The starting design is an antibody Fv modelled against a bacteriophage protein, possibly a single domain of it, with the light chain making most of the contact.

Target: MRIITRKKPAFMELFQTGVLIRIAAVKTEDGGWRLFGVWRDKDIAVFVEAARGGIREWSGLDYLAGFVASCGISLWEVHNKTERQGPV

Starting design: VH: EVTLKESGPALVKPTQTLTLTCTFSGFSLSTSDVGVGWIRQPPGKALEWLANIGSRDIKRYNPSLKNRLTISKDTSKNQVVLTMTNMDPVDTATYYCARVYNLGLSVWGQGTMVTVSS VL: DIQMTQSPSSLSASVGDRVTITCLASEDIDDELAWYQQKPGKAPKLLIYAADTLESGVPSRFSGSGSGTDYTLTISSLQPEDFATYYCQQSEYVPYTFGGGTKVEIK

The predicted pose of the binder on its target:
Amino acid sequence: MRIITRKKPAFMELFQTGVLIRIAAVKTEDGGWRLFGVWRDKDIAVFVEAARGGIREWSGLDYLAGFVASCGISLWEVHNKTERQGPV
Amino acid sequence: EVTLKESGPALVKPTQTLTLTCTFSGFSLSTSDVGVGWIRQPPGKALEWLANIGSRDIKRYNPSLKNRLTISKDTSKNQVVLTMTNMDPVDTATYYCARVYNLGLSVWGQGTMVTVSS
Amino acid sequence: DIQMTQSPSSLSASVGDRVTITCLASEDIDDELAWYQQKPGKAPKLLIYAADTLESGVPSRFSGSGSGTDYTLTISSLQPEDFATYYCQQSEYVPYTFGGGTKVEIK
Repeated sequence: MRIITRKKPAFMELFQTGVLIRIAAVKTEDGGWRLFGVWRDKDIAVFVEAARGGIREWSGLDYLAGFVASCGISLWEVHNKTERQGPV
Repeated sequence: EVTLKESGPALVKPTQTLTLTCTFSGFSLSTSDVGVGWIRQPPGKALEWLANIGSRDIKRYNPSLKNRLTISKDTSKNQVVLTMTNMDPVDTATYYCARVYNLGLSVWGQGTMVTVSS
Repeated sequence: DIQMTQSPSSLSASVGDRVTITCLASEDIDDELAWYQQKPGKAPKLLIYAADTLESGVPSRFSGSGSGTDYTLTISSLQPEDFATYYCQQSEYVPYTFGGGTKVEIK
């Protein structure tokens, strides 16, 4: 699966136009969280990008839930354990 | 060129439902990347965000006021309506509507003072 | 909820002074911060969005800086019309919380 990143406004636009399916949070090896969506009909995962570049990480799920709400996302998955094969 | 104006009652009794209408001009909620938000300010106190509604009818509410707030739009009338149930004297404030652009509140209405009193 | 701690709560300054107002977020807000000016009896006015981007029509003596949790509004040379209350607001997380405000008064 190919990985790309998009900053919050572009990520929101992809979600709101129905391009992204399966919004999910995945835990990193360092104990942080990342958020991605799967691009419909493509083998692409889109991660949220930080304003200053790189994949955005959150220190806790309570904060990430506030971010997800700010994107207008009401249904999302949480993958509590890091997997070598990627998110569950 | 962009203007917004709040309308609604100046006085509401406790437990009643407040309905506020924001009528705007100079932009449309049919285009992407703009929205309308509601903010209130109790006399002499800080600003508090209440709710946003976007062009795709995506709504965001302050969770501390959830189940009390409903936001809706009428694109044909260039109006956004906020309904707040079970009003209490602590809800006495000036209520503003504002255009949301780039997640900033780029243009504000003049505000309407709502007093909640017996 | 993200707490936005604004400092100072008030200050006295003279025309021509450099004024610095800070806003501290309880969590990384990723540059999703705006600054507003409010004069008594008036609606707020947007000055800066995205931490450092000046809104159209706002004088260049206003500037924003910072990242992560720490953000600053600077007025390089205070003018008579700048005596007002200033608010920051974060928009990274719902609810979109405001700071408590900084009142800038004539010394």

Binder residues carry H: or L: for the heavy or light chain, target residues have no prefix, and numbering is sequential along each chain. CDR-L1 sets acidic side chains against the target's Arg52 and Arg56. CDR-L3 lies across Lys8, Trp58 and the helix from Tyr63 to Ser70, while CDR-H2 reaches Glu13, Gln16 and Ser70.

Every structure and outcome here is a computed prediction, not a laboratory measurement. Each candidate is built on the baseline, the best design so far, and replaces it only by ranking higher.

What does H:R60H + L:E92D + L:Y93R do to the interaction with the target?

Prediction: It loosens the interaction. L:Tyr93 hydrogen-bonds to Arg56 and Trp58 and lies against Trp58, Tyr63, Gly66 and Phe67. Arginine keeps only the Tyr63 and Gly66 contacts and brings its positive charge near Arg56. The shorter L:Asp92 loses the Lys8 salt bridge and Phe67 packing, while H:His60 bonds to the backbone of Ala69 instead of Ser70. Lost packing and charge repulsion probably both contribute.

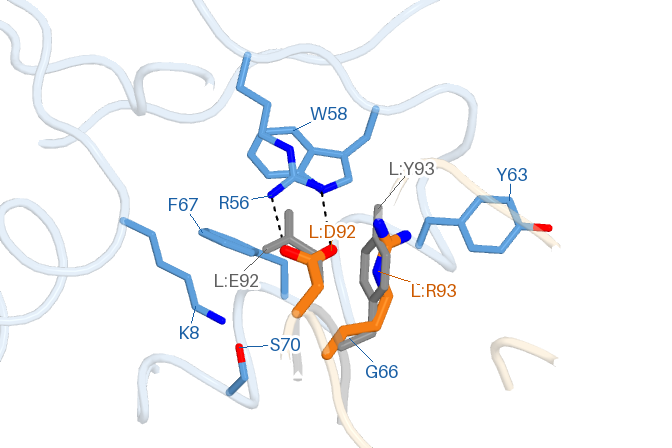
L:Y93R and L:E92D near Lys8, Arg56, Trp58 and Phe67, with old side chains gray, new ones orange and target residues blue. Each close-up shows one of several predicted models, with close polar atoms joined by dashes; only those that persist from model to model count as bonds in the text.

Which direction does binding move with L:D28T + L:E32K?

Prediction: Sharply downward, with no reliable placement on the target. In the baseline, L:Asp28 bonds to Arg56 through its backbone and L:Glu32 grazes Lys8. Removing two acids and adding a lysine plausibly suits this positive surface poorly.

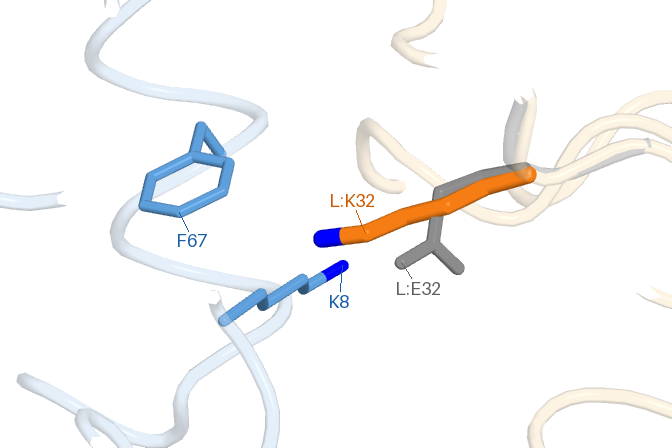
L:E32K overlaid on the baseline pose, beside Lys8 and Phe67.

After H:G54Y, does the binder attach better than before?

Prediction: No, it attaches far less well, and no dependable pose emerges. H:Gly54 has no steady target contact, so lost contacts do not explain this. CDR-H2 may need glycine's small size or flexibility.

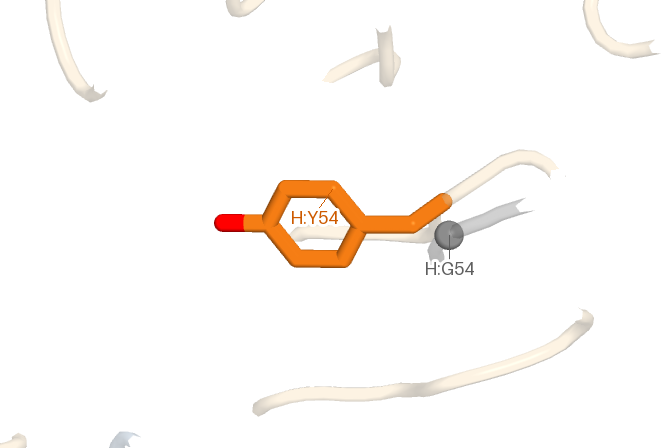
H:G54Y, with no target residue close enough to draw.

Would the L:E92Y candidate bind better or worse than the baseline?

Prediction: Far worse. L:Glu92 forms salt bridges with Lys8 and Arg56, which a neutral tyrosine cannot make. Without a trustworthy pose, it is unclear whether that loss is the cause.

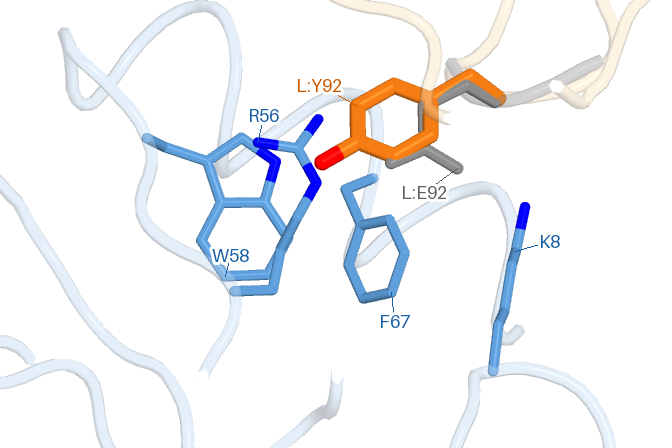
L:E92Y overlaid on the baseline pose, among Lys8, Arg56, Trp58 and Phe67.

How does H:R60Y + L:E92L affect the interaction?

Prediction: It loosens it greatly, leaving the pose uncertain. The substitutions remove the arginine that bonds to the Ser70 backbone and the glutamate that pairs with Lys8 and Arg56. Their effects cannot be separated.

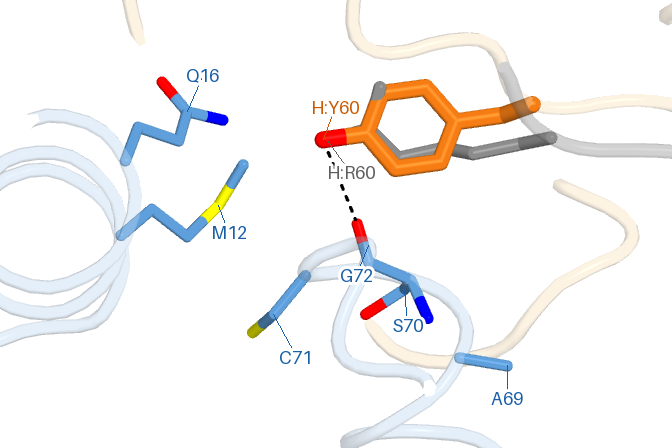
H:R60Y near Met12, Gln16, Ala69 and Ser70.

Which way does binding go with H:R60V?

Prediction: Upward, and this becomes the baseline. Valine gives up arginine's hydrogen bond and packing at Ser70 and only brushes Ala69, while H:Arg56 gains contact with Thr17. These contacts hardly explain the gain, though a compact, uncharged side chain may let CDR-H2 settle more comfortably.

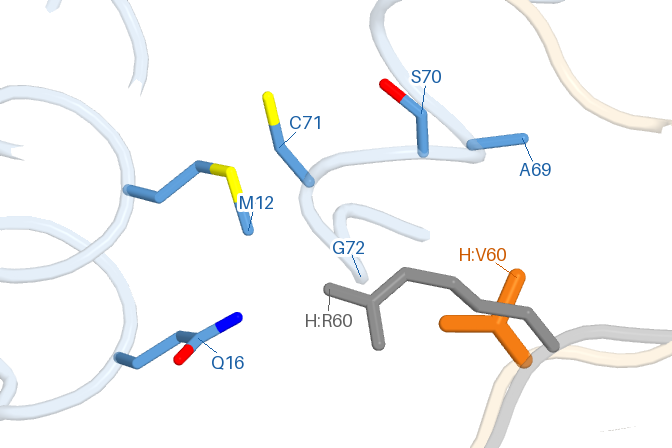
H:R60V near Gln16, Ala69, Ser70 and Gly72.

Does L:E27D + L:D30G + L:Y93S make the binder attach better?

Prediction: No, much less well, with no convincing pose. All three side chains shrink: L:Glu27 rests on Tyr63, L:Asp30 meets Ala50, Ala51 and Arg56, and L:Tyr93 sits among the target's aromatic rings. The smaller residues probably leave these surfaces poorly covered.

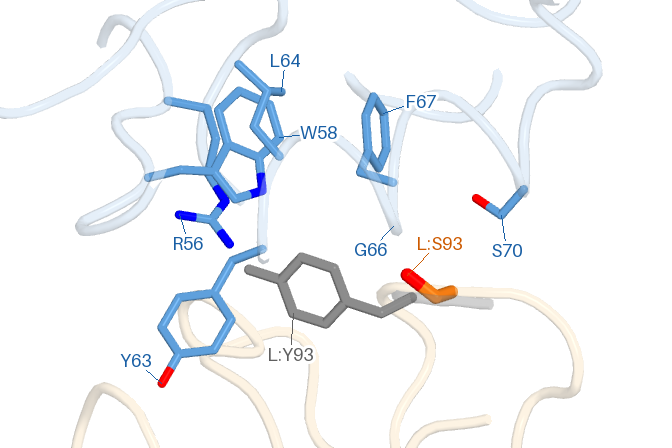
L:Y93S among Arg56, Trp58, Tyr63 and Phe67.

Is H:S32R better or worse for binding than the baseline?

Prediction: Neither; it is about the same and is not kept. Serine only skims Glu13, whereas arginine forms a salt bridge with it. However, H:Asp33 now also lies near Glu13, and repulsion between the acids may cancel the benefit.

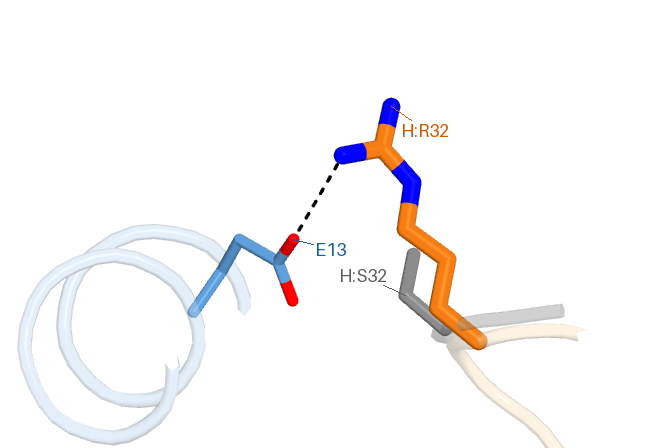
H:S32R beside the target's Glu13.

What does H:D33N + L:E92Y do to the interaction?

Prediction: Nothing notable; the interaction holds and the baseline stays. H:Asn33, like the aspartate, makes no steady contact. L:Tyr92 trades glutamate's salt bridges for packing against Lys8 and Arg56 and a hydrogen bond to Arg56. L:Glu32 now pairs with Lys8 and L:Glu27 bonds to Tyr63, but L:Asp28 and L:Asp30 lose their salt bridges to Arg56.

Gains and losses seem to balance. Since L:E92Y alone fares badly in the starting design, its effect evidently depends on the rest of the binder.

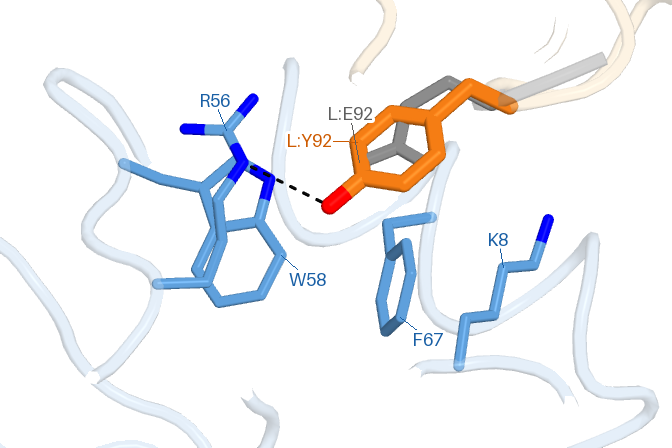
L:E92Y among Lys8, Arg56, Trp58 and Phe67.

In which direction does L:D28K + L:D31E + L:Y93W move binding?

Prediction: Steeply downward, without a settled pose. In the baseline, L:Asp28 pairs with Arg56 and L:Asp31 with Arg52. Lysine reverses the first charge, glutamate lengthens the second side chain, and tryptophan may not fit the space L:Tyr93 occupies. Any of these could be responsible.

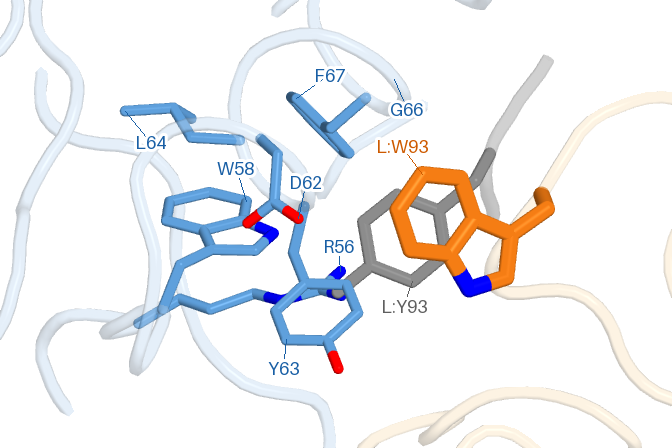
L:Y93W near Arg56, Trp58, Tyr63 and Phe67.

With H:V60S + L:E92D + L:V94A, does the binder attach better?

Prediction: No, far less well. L:Val94 makes a backbone-to-backbone hydrogen bond with Gly66 and rests on Ala69 and Ser70, whereas alanine scarcely reaches Ser70. L:Asp92 keeps both salt bridges but loses its backbone hydrogen bonds and Phe67 packing. H:Ser60 makes no steady contact, and L:Tyr96 loses its bond to Ser70. Charge pairing apparently cannot replace a close fit along the helix.

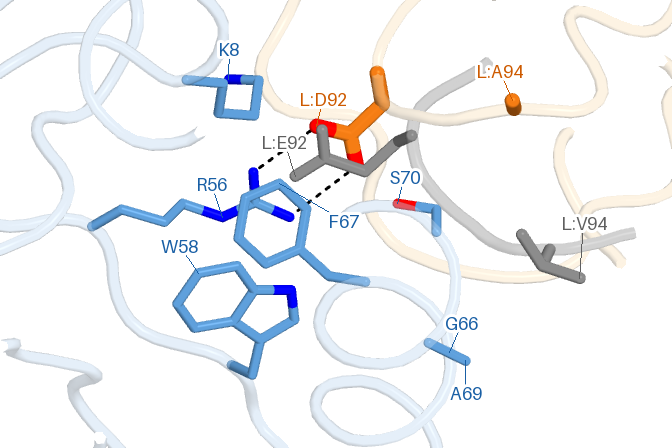
L:E92D and L:V94A near Lys8, Arg56, Gly66, Phe67 and Ser70.

Would H:S55I + H:G104A + L:E92Y bind better or worse than the baseline?

Prediction: Better, and all three substitutions carry forward. H:Ile55 lies against Gln16 and Thr17, where serine has no steady contact, while H:Ala104 remains uninvolved. L:Tyr92 packs against Lys8, Arg56, Trp58 and Phe67 and hydrogen-bonds to Arg56. Again L:Glu32 pairs with Lys8 and L:Glu27 bonds to Tyr63.

The added packing plausibly outweighs the contacts lost between L:Asp30 and Arg56 and between H:Arg56 and Gln16, though no single substitution can take the credit.

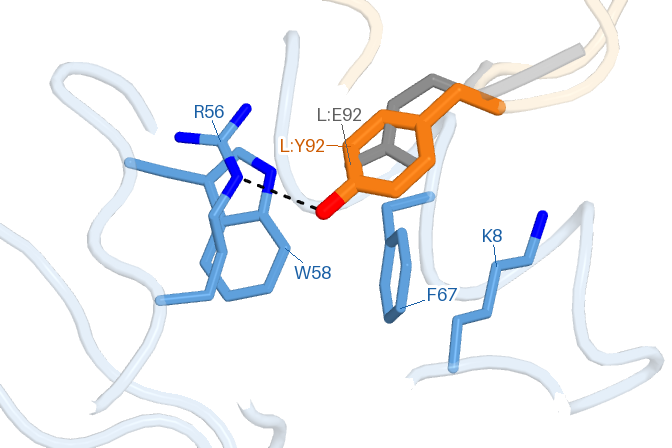
L:E92Y with the target's Lys8, Arg56, Trp58 and Phe67.

What happens to the interaction with L:V94F?

Prediction: It loosens severely, and the binder has no clear placement. Valine sits close against Ala69 and Ser70, its backbone bonded to Gly66. A phenyl ring is probably too bulky to preserve that approach.

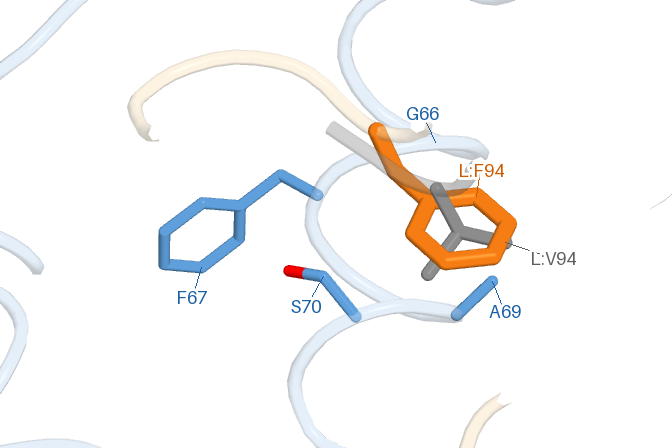
L:V94F beside Gly66, Phe67, Ala69 and Ser70.

Where does binding move with H:L103Y + L:E27L + L:D30I?

Prediction: Far downward, with the pose unresolved. In the baseline, H:Leu103 touches Met12, L:Glu27 bonds to Tyr63, and L:Asp30 bonds to the Ala51 backbone. Nonpolar side chains cannot make those bonds, and tyrosine may crowd Met12.

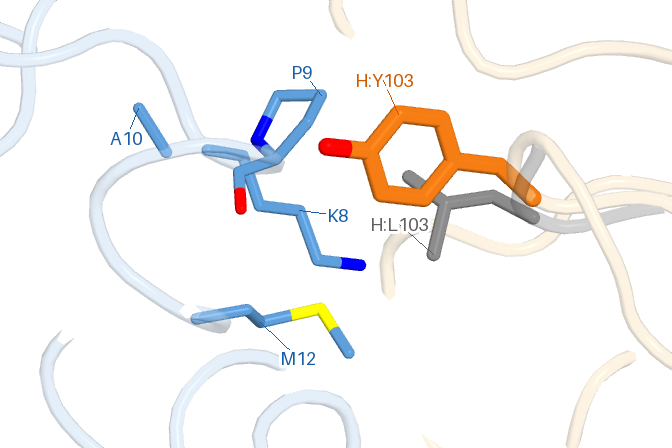
H:L103Y overlaid on the baseline pose, near Lys8, Pro9 and Met12.

Does the binder attach better after H:R56L + H:V60R?

Prediction: No, much less well, and no reliable pose is found. H:Arg56 hydrogen-bonds to the backbone of Phe15 and Gln16, which leucine's side chain cannot do. Restoring H:Arg60 also undoes an earlier gain, so both substitutions may contribute.

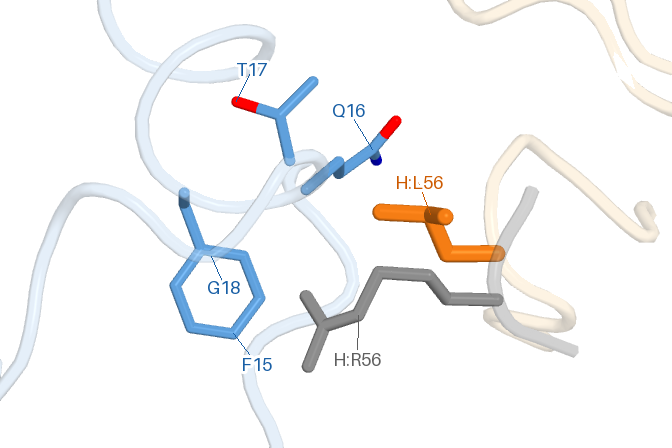
H:R56L overlaid on the baseline pose, near Phe15, Gln16 and Thr17.

Would the H:R56L + L:D28W candidate bind better or worse?

Prediction: Far worse than the baseline, again without a dependable pose. The H:Arg56 hydrogen bonds are removed, and a bulky ring replaces L:Asp28 beside the target's Arg56. Suspicion falls on the repeated H:R56L, but it has not been tested alone.

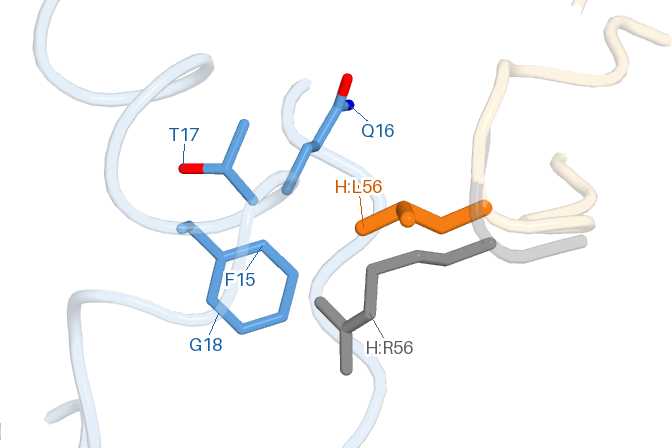
H:R56L laid onto the baseline pose, beside the stretch from Phe15 to Gly18.

What does H:I58H + L:D28Y + L:Y93L do to the interaction?

Prediction: It loosens it markedly, leaving the placement in doubt. Histidine is more polar than H:Ile58, which rests on Gln16 and Gly72, and L:D28Y removes an acid near Arg56. Leucine lacks both the ring and the hydroxyl of L:Tyr93, a plausible cost that cannot be isolated here.

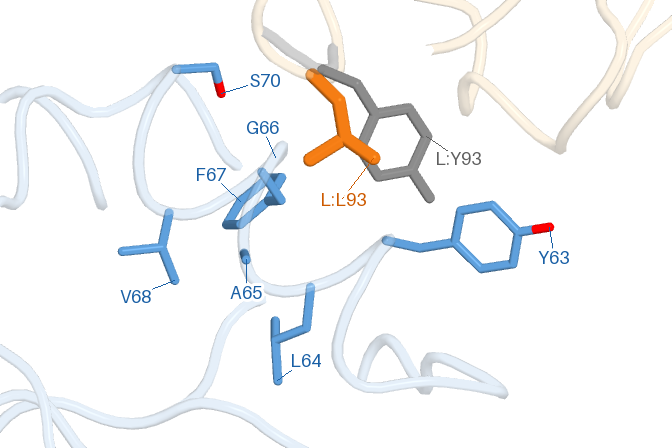
L:Y93L overlaid on the baseline pose, near Tyr63, Gly66, Phe67 and Ser70.

Which direction does binding take with H:D33N + L:Y96L?

Prediction: Upward, and both substitutions are kept. H:Asp33 has no steady contact, whereas asparagine bonds to the Pro9 backbone and, through its own backbone, to Gln16. L:Leu96 gives up tyrosine's contacts with Ser70. Elsewhere H:Leu103 gains Pro9 and L:Ser67 gains Arg52, while H:Ser32 loses its bond to Glu13 and H:Arg56 leaves Thr17.

A neutral amide may sit more easily near Glu13. Yet H:Asn33 makes no steady contact in the earlier candidate, so its role probably depends on the surrounding substitutions.

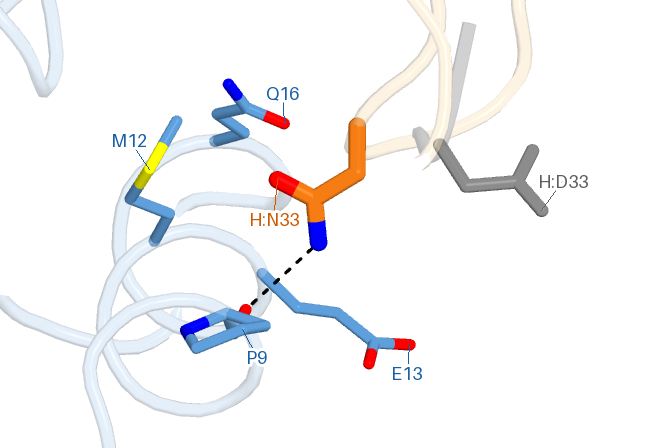
H:D33N near Pro9, Met12, Glu13 and Gln16.

The best design overall carries H:D33N + H:S55I + H:R60V + H:G104A + L:E92Y + L:Y96L. It ranks far above the start, and its interface is predicted with confidence.

Final design: VH: EVTLKESGPALVKPTQTLTLTCTFSGFSLSTSNVGVGWIRQPPGKALEWLANIGIRDIKVYNPSLKNRLTISKDTSKNQVVLTMTNMDPVDTATYYCARVYNLALSVWGQGTMVTVSS VL: DIQMTQSPSSLSASVGDRVTITCLASEDIDDELAWYQQKPGKAPKLLIYAADTLESGVPSRFSGSGSGTDYTLTISSLQPEDFATYYCQQSYYVPLTFGGGTKVEIK

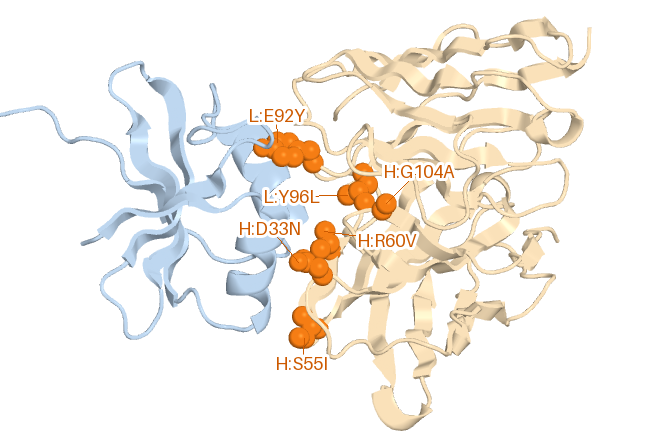
The whole final complex, with the target pale blue, the binder pale orange and side chains that differ from the start as orange spheres.

The predictions favor a CDR-L3 that fits closely against the target's aromatic patch and helix. L:Tyr93 supplies a ring and hydrogen bonds, and every candidate replacing it ranks lower, although always alongside other substitutions. L:Val94 offers compact packing beside its backbone bond to Gly66. L:Tyr92 adds aromatic contact, but fares well only in backgrounds that include H:Val60 and further changes. Around this core, the predictions favor an acidic CDR-L1, with L:Asp31 facing Arg52, L:Glu32 facing Lys8, and L:Glu27, L:Asp28 and L:Asp30 supplying hydrogen bonds.

On the heavy chain, they favor nonpolar packing by H:Ile55 and H:Ile58 around Gln16 and by H:Leu103 on Pro9 and Met12, hydrogen bonds to the target backbone from H:Asn33 and H:Arg56, and valine over arginine at H:60. They disfavor bulky rings at H:54 and L:94 and, on the less direct evidence of combined substitutions, positive or hydrophobic replacements for the CDR-L1 acids.